# Changing a nanobody against a DUF2442 domain-containing protein

Target, a DUF2442 domain-containing protein from Pseudomonadota: MCACSVLADWKLAVTFNDGLSGMVDMCTLVHQDNAGVFKPLRDVAFFESAYLEYGAVTWPNGADISPLAMYKAIKRDGIWQGDDELC

Starting nanobody, numbered sequentially along the chain: QVQLAESGGGLVQPGGSLRLSCSASGGSSSPIFMGWYRQAPGKQRELVASILDHGGIRTNYADSVKGRFTISRDNVEKRVYLEMNNLKPEDTAVYYCNAYVRTRNYWGQGTQVTVSS

In silico complex, binder last:
């Protein structure tokens, strides 16, 4: 992954080294009851502190997301973790 | 509340062309992500093309349509288009427009595309 931008409403815009681009919707992951290390991301300012570390989107508490898992979902669906339900 | 409406589907011979249009109404914000998906009978819905408007326009295409289909958008008219060229029988499906606006994911009702000789 070579670019990651924070969007509103717990979303990211990501671009991979081969030019594949997509949207990451983290709203459900962050707000589910067992969010674990992602629970602090409910704070918008903390969510906005995302950065790239070795091609993985990472937060200051050490939470990160597999770039391979993200790539596969975006290649298949255009979106990682998007769904039809309201957040 | 955003409402999406597809148009431009129909019956076409192999090698023919169609242009799908999707209009968005009811929202105040432009969607950052919009996409075209399709579902053939007995198959799962699949991505056809997507367009992301963040720091420039970025597009993705399914391998099966790359070079034949083009996605584009008009933010002033709140429309997204799918220009489909060199259509094949395997492109036969219901085509759905998708848009993400804020925290909500919106889908159109679908438009039928049939490619048959």
């Amino acid at each position: 992954m070579c670019a990651c931008s924070v969007l509103a409403d717990w979303k990211l815009a990501v671009t991979f080294n081969d030019g594949l681009s997509g949207m990451v919707d983290m709203c459900t992951l962050v707000h589910q009851d067992n969010a674990g290390v992602f629970k602090p991301l409910r704070d918008v300012a903390f969510f906005e502190s995302a950065y790239l570390e070795y091609g993985a989107v990472t937060w200051p508490n050490g939470a990160d997301i597999s770039p391979l898992a993200m790539y596969k979902a975006i290649k298949r669906d255009g979106i990682w973790q998007g769904d039809d339900e309201l957040c | 509340q955003v409402q999406l409406a597809e148009s431009g589907g129909g019956l076409v011979q192999p090698g023919g062309s169609l242009r799908l249009s999707c209009s968005a109404s009811g929202g105040s914000s432009s969607p950052i992500f919009m996409g075209w998906y399709r579902q053939a009978p007995g198959k799962q819905r699949e991505l056809v093309a997507s367009i992301l408007d963040h720091g420039g326009i970025r597009t993705n295409y399914a391998d099966s349509v790359k070079g034949r289909f083009t996605i584009s958008r008009d933010n002033v008219e709140k429309r997204v288009y799918l220009e489909m060229n060199n259509l094949k029988p395997e492109d036969t499906a219901v085509y759905y427009c998708n848009a993400y606006v804020r925290t909500r994911n919106y889908w159109g009702q679908g438009t039928q595309v049939t490619v048959s000789s």

No affinity was measured here: every structure and binding outcome is a computed prediction.

## Mutant 1: N105G

Binder N105, in CDR3, only grazed target D84. With glycine introduced, the predicted affinity held steady, and the starting design remained the parent, the best design so far.

G105 made no lasting contact. Elsewhere, binder R102 gained a salt bridge to target D9, while binder I32 left target L7. The asparagine had apparently contributed little in this setting.

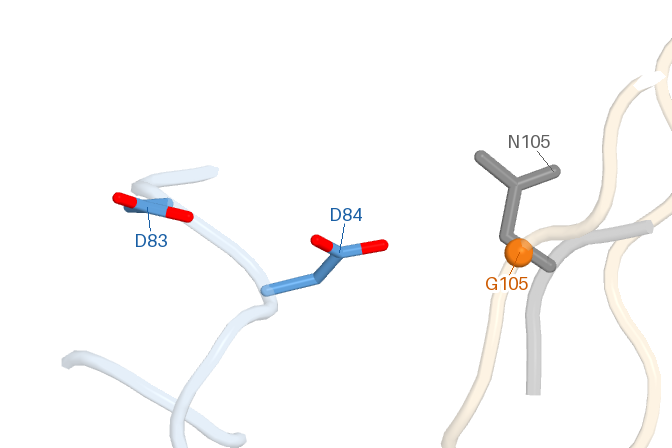
N105G near target D83 and D84, with the old side chain gray, the new one orange and target residues blue. These views use one predicted model apiece and draw its polar contacts as dashes; the description keeps to bonds found in a majority of the models.

## Mutant 2: L52S and R104K

Binder L52, in CDR2, packed against target G22, while R104, in CDR3, had no stable partner. Predicted binding worsened sharply, and the parent was kept.

No reliable pose emerged. Glycine has no side chain and can leave room for a hydrophobic neighbor, which a small, polar serine might replace poorly. The effect of R104K could not be separated, however.

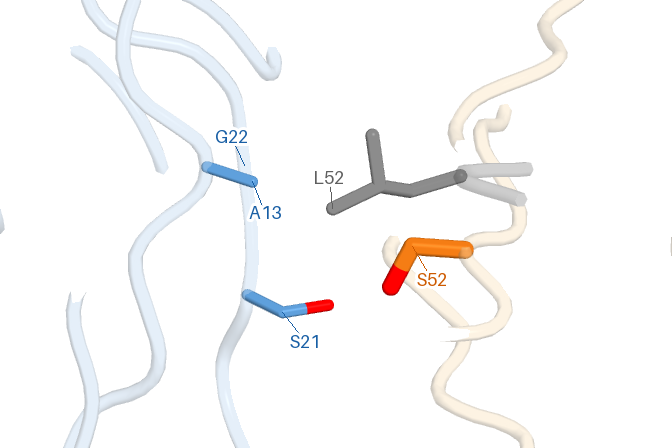
L52S beside target A13, S21 and G22.

## Mutant 3: T103E and R104I

In the binder's CDR3, T103 rested against target D9 and C87, and R104 held no lasting contact. This mutant was modelled as a severely compromised binder and was dropped.

It could not be placed with confidence. A glutamate near target D9 and D25 might be repelled, although the isoleucine could also have contributed.

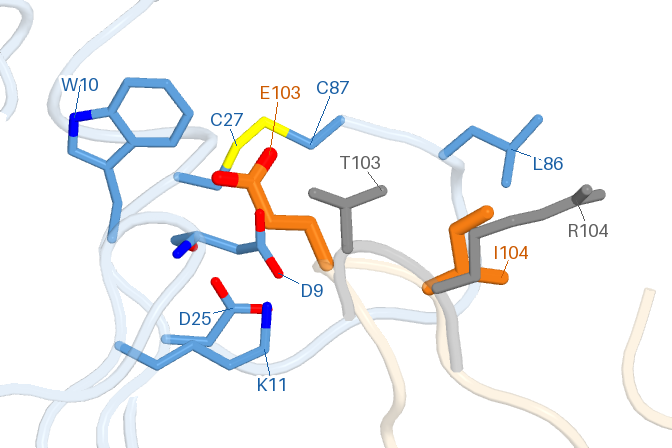
T103E and R104I laid onto the parent's pose, near target D9, D25 and C87.

## Mutant 4: R104F and N105E

Binder R104 had no regular target partner, and N105 just brushed target D84. With both changes introduced, the predicted affinity fell steeply, so neither was retained.

The complex was left uncertain, and such sparse original contacts did not explain why. One possibility was that trading a positive charge for a negative one suited the acidic stretch around target D83 and D84 badly.

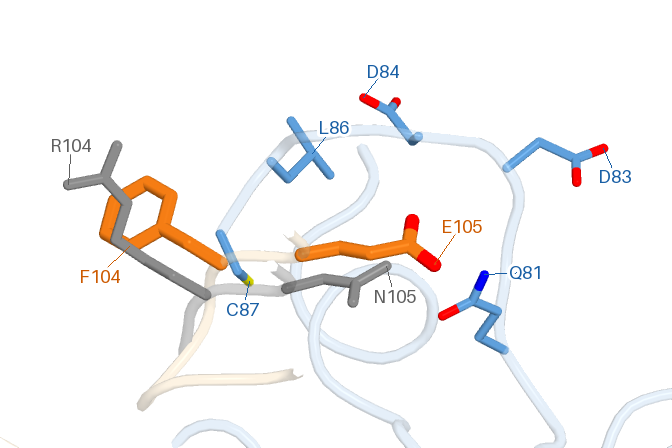
N105E and R104F near target Q81, D83, D84 and C87.

## Mutant 5: L52A

This change shortened binder L52, the side chain lying over target G22. Binding was predicted to be far worse, and the parent stayed.

No convincing pose remained. Since nothing else had changed, the loss belonged to position 52. Alanine is nonpolar but probably too short to reach the target strand.

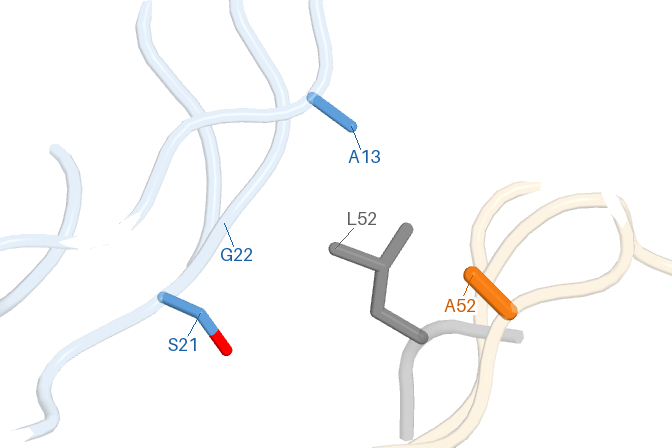
L52A facing target A13, S21 and G22.

## Mutant 6: L52N, H54T and R102Y

In the binder's CDR2, L52 covered target G22, and H54 lay against target S5, L7 and A13. In CDR3, R102 formed a backbone hydrogen bond with target K11. The mutant behaved in the prediction as a much weaker binder and was set aside.

Its placement was unreliable. A polar residue at 52 and a smaller one at 54 could each have spoiled the packing, but none of the three changes could be singled out.

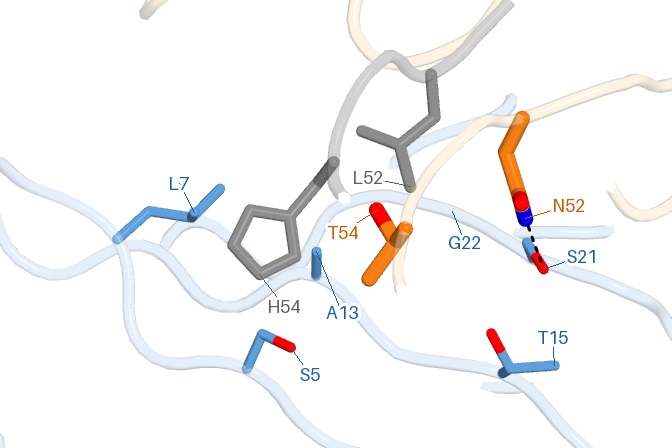
H54T and L52N near target S5, L7, A13 and G22.

## Mutant 7: L52P

Proline replaced binder L52 at its contact with target G22. The computed affinity dropped heavily, leaving the parent in place.

The model found no dependable arrangement. Proline restricts the backbone, but it also shares a short reach with serine and alanine. Too little hydrophobic bulk was the simplest inference covering all the substitutions so far.

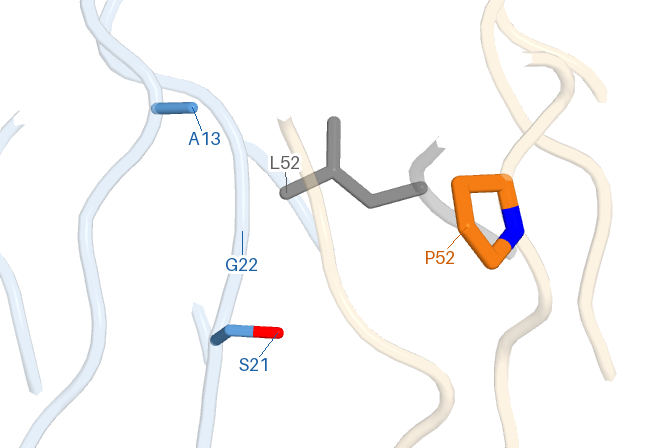
L52P next to target A13, S21 and G22.

## Mutant 8: R58T

Binder R58, in CDR2, hydrogen-bonded to target T15 and packed against target S21. Predicted binding improved with threonine, and this mutant became the parent.

T58 only skimmed target S21, and the hydrogen bond was gone. Binder I32 now reached target K11, L52 reached target M23, and R102 formed a salt bridge with target D9. Binder H54 and N60 lost their packing on target S5 and L20, respectively. Removing the long, charged arginine may have let the loops settle more favorably, outweighing its hydrogen bond.

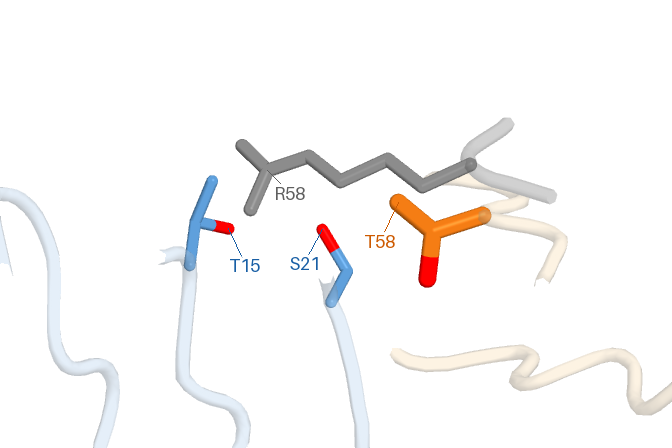
R58T beside target T15 and S21.

## Mutant 9: F33Y, T58R and T103N

Binder F33, in CDR1, packed on target M23, G78 and I79. Binder T58 lightly touched target S21, and T103 met target D9, C27 and C87. This mutant was predicted to be a badly compromised binder, and the parent was retained.

No trustworthy pose was obtained. The restored arginine was a suspect, given the previous mutant, but this result alone could not separate it from the other changes.

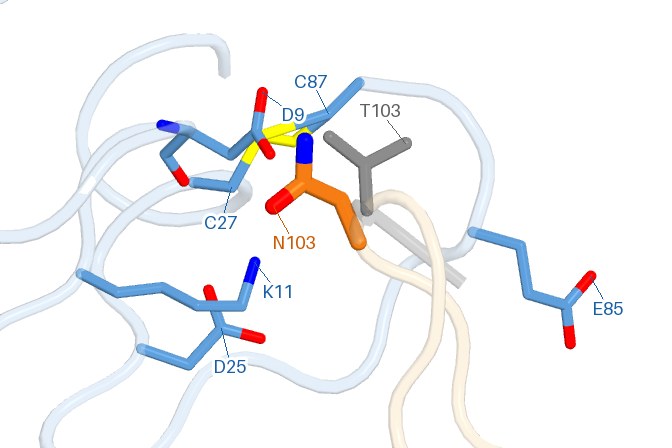
T103N laid onto the parent's pose, near target D9, D25, C27 and C87.

## Mutant 10: F33Y and T103N

Here binder T58 stayed while F33, against target M23, G78 and I79, and T103, against target D9, C27 and C87, were changed. The predicted affinity fell, and the pair was not adopted.

Y33 kept target G78 and I79 but lost M23. N103 hydrogen-bonded to target D25 and still touched C87. Binder N60 gained packing on target L20 and S21, but I32 left target L7 and K11, and L47 left target D77. The lost packing probably outweighed the gains. The decline was milder than in mutant 9, which differed only at 58, again counting against arginine there.

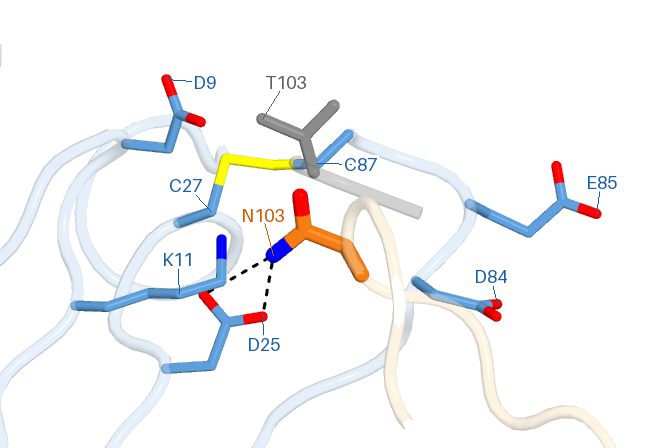
T103N among target D9, D25, C27 and C87.

## Mutant 11: I32D, F33Y and T103N

Binder I32, in CDR1, packed against target L7 and K11. It was changed together with F33, which lay on target M23, G78 and I79, and T103, which touched target D9, C27 and C87. Modelled binding improved greatly, and all three changes entered the new parent.

D32 packed against target K11 and formed a salt bridge with it, while Y33 kept all the phenylalanine's partners. N103 hydrogen-bonded to target D25 and the backbone of D9, and packed on D25, C27 and C87. Binder N105 gained a hydrogen bond to target Q81, although H54 left target L7 and R102 lost its salt bridge.

Only I32D distinguished this mutant from mutant 10, so it made the difference in this background. Pairing with the lysine's charge plausibly anchored CDR1 and helped the other contacts form. Whether aspartate would have helped alone was untested.

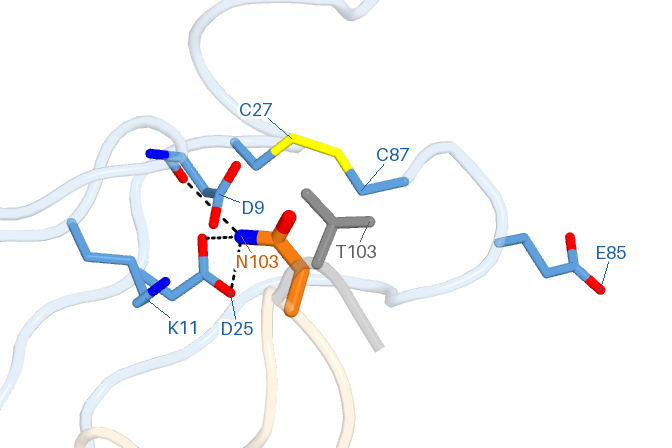
T103N with target D9, K11, D25, C27 and C87.

## Mutant 12: Y33I

Binder Y33 lay across target M23, G78 and I79. The isoleucine mutant came out as a far poorer predicted binder and was discarded.

It had no well-defined pose. Both phenylalanine and tyrosine had been able to cover this patch, suggesting that it needed a broad, flat ring and that hydrophobicity alone was insufficient.

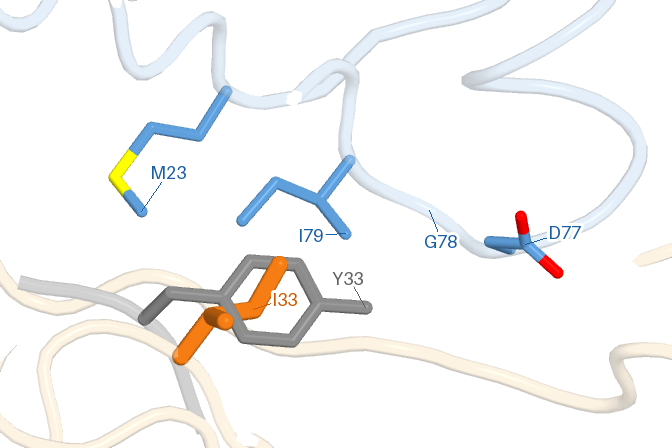
Y33I near target M23, G78 and I79.

## Mutant 13: Y100F

Binder Y100, in CDR3, packed against target K11, M23, D25, I79 and Q81 and hydrogen-bonded to D25. With phenylalanine introduced, the predicted affinity fell sharply, so tyrosine stayed.

The binder could not be positioned reliably. Only a hydroxyl had been removed, and a large ring left beside target D25 with no means of bonding to it may have been unfavorable.

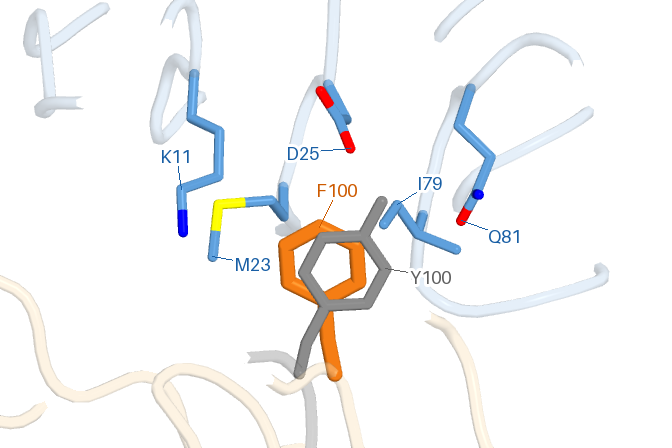
Y100F among target K11, M23, D25, I79 and Q81.

## Mutant 14: T59V, Y100E and R102Q

Binder T59, in CDR2, grazed target S21. Binder Y100 spanned the patch around target M23 and I79 and bonded to D25, while R102 made a backbone hydrogen bond with target K11. Computed binding became much worse, and the parent was unchanged.

No credible complex resulted. Glutamate at 100 would put negative charge beside target D25 and remove hydrophobic cover, a plausible cause that the accompanying changes left unproven.

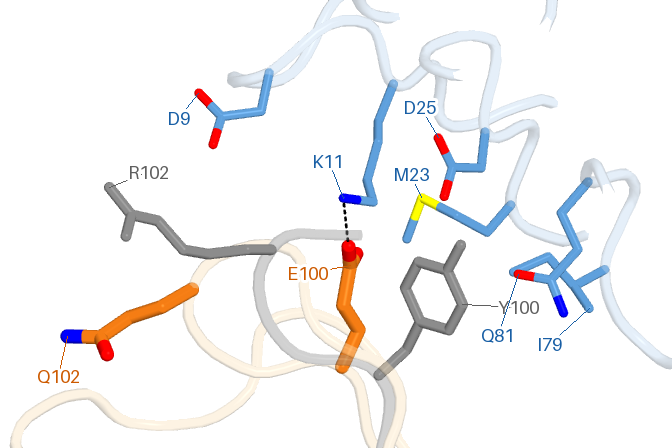
Y100E and R102Q near target D9, K11, M23 and D25.

## Mutant 15: L52I and T58L

In the binder's CDR2, L52 now packed on target A13, G22 and M23, while T58 made marginal contact with target S21. This mutant was modelled as an improved binder and became the parent.

I52 held target G22 and M23, though not A13. L58 packed against target S21, and binder H54 regained target L7. Isoleucine preserved the hydrophobic bulk at 52, and leucine probably filled space at 58 without arginine's charge. Neither change was tested alone, so the credit belonged to the pair.

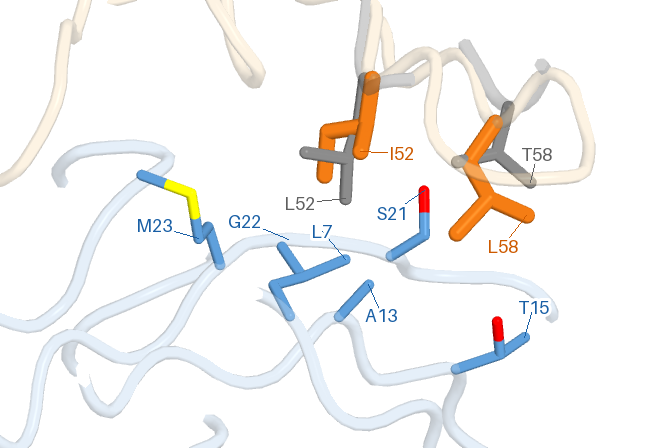
L52I and T58L along target A13, S21, G22 and M23.

## Mutant 16: T59N and Y100L

Binder T59 now formed a backbone hydrogen bond with target S21. Binder Y100 still packed on target K11, M23, D25, I79 and Q81 and bonded to D25. With both changes introduced, the expected affinity stayed about level, and the parent was kept.

N59 preserved the backbone bond. L100 touched only target K11 and I79, and binder D32 lost a contact with target L7. The bond to target D25 was therefore dispensable here, and its loss alone could not readily explain Y100F. The smaller leucine may have avoided crowding that aspartate, or N59 may have compensated; the contacts did not settle it.

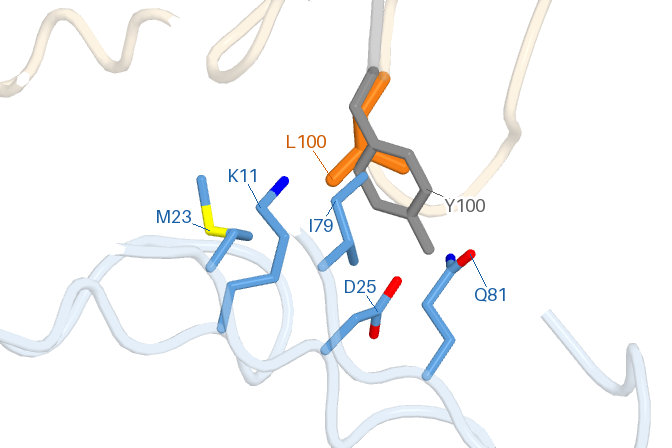
Y100L near target K11, M23, D25 and I79.

## Mutant 17: D32N, Y33N and Y100F

Binder D32 packed on target L7 and K11 and formed a salt bridge with the lysine. Binder Y33 covered target M23, G78 and I79, and Y100 packed nearby and bonded to target D25. Predicted binding deteriorated severely, and none of the changes was kept.

The pose was unresolved. Y100F had already been damaging alone, so the further cost of losing the charge at 32 or the ring at 33 could not be judged.

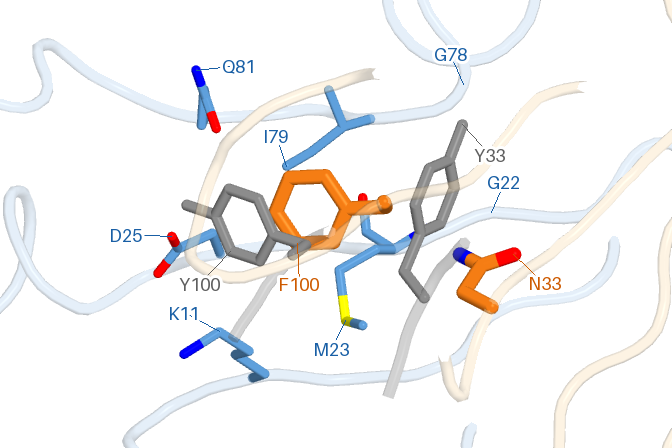
Y100F and Y33N near target K11, M23, D25, G78 and I79.

## What the predictions favored against this target

The best design was mutant 15, which differed from the start by I32D, F33Y, L52I, R58L and T103N. It had a confidently modelled interface and far better predicted binding than the starting nanobody.

Final sequence: QVQLAESGGGLVQPGGSLRLSCSASGGSSSPDYMGWYRQAPGKQRELVASIIDHGGILTNYADSVKGRFTISRDNVEKRVYLEMNNLKPEDTAVYYCNAYVRNRNYWGQGTQVTVSS

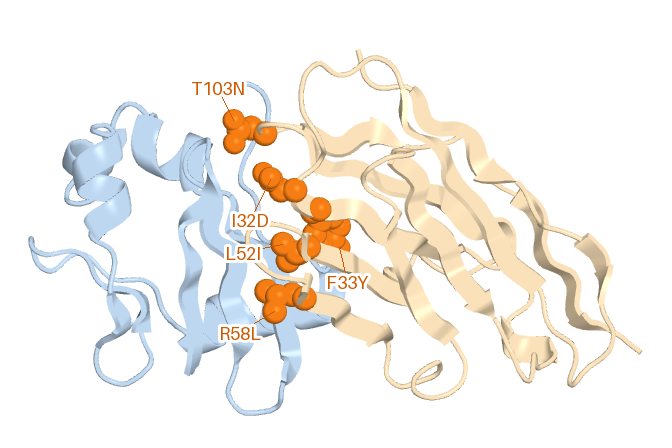
The final complex, with the target pale blue, the binder pale orange and side chains that differ from the start as orange spheres.

The predictions favored a hydrophobic center with matched polar groups around it. That meant an aromatic ring at binder position 33 over target M23, G78 and I79, and leucine or isoleucine at 52 over target G22 and M23. At 58, beside target S21, uncharged side chains were preferred. Tyrosine at 100 linked the central patch to target D25, although leucine was tolerated alongside T59N.

Around that center, aspartate at binder position 32 paired with target K11. Asparagine at 103 bonded to target D9 and D25, but it and Y33 were part of a gain only when D32 was present. The binder's framework also took part, with Y37 and L47 meeting target D77, N60 bonding to the backbone of target S21, and D63 pairing with target K75; these positions were never varied.

The predictions argued against small or polar residues at binder position 52, loss of the ring at 33, arginine at 58 and phenylalanine at 100. Acidic residues at 100, 103 or 105 and replacements of R104 also warranted caution, though they appeared only in combined changes.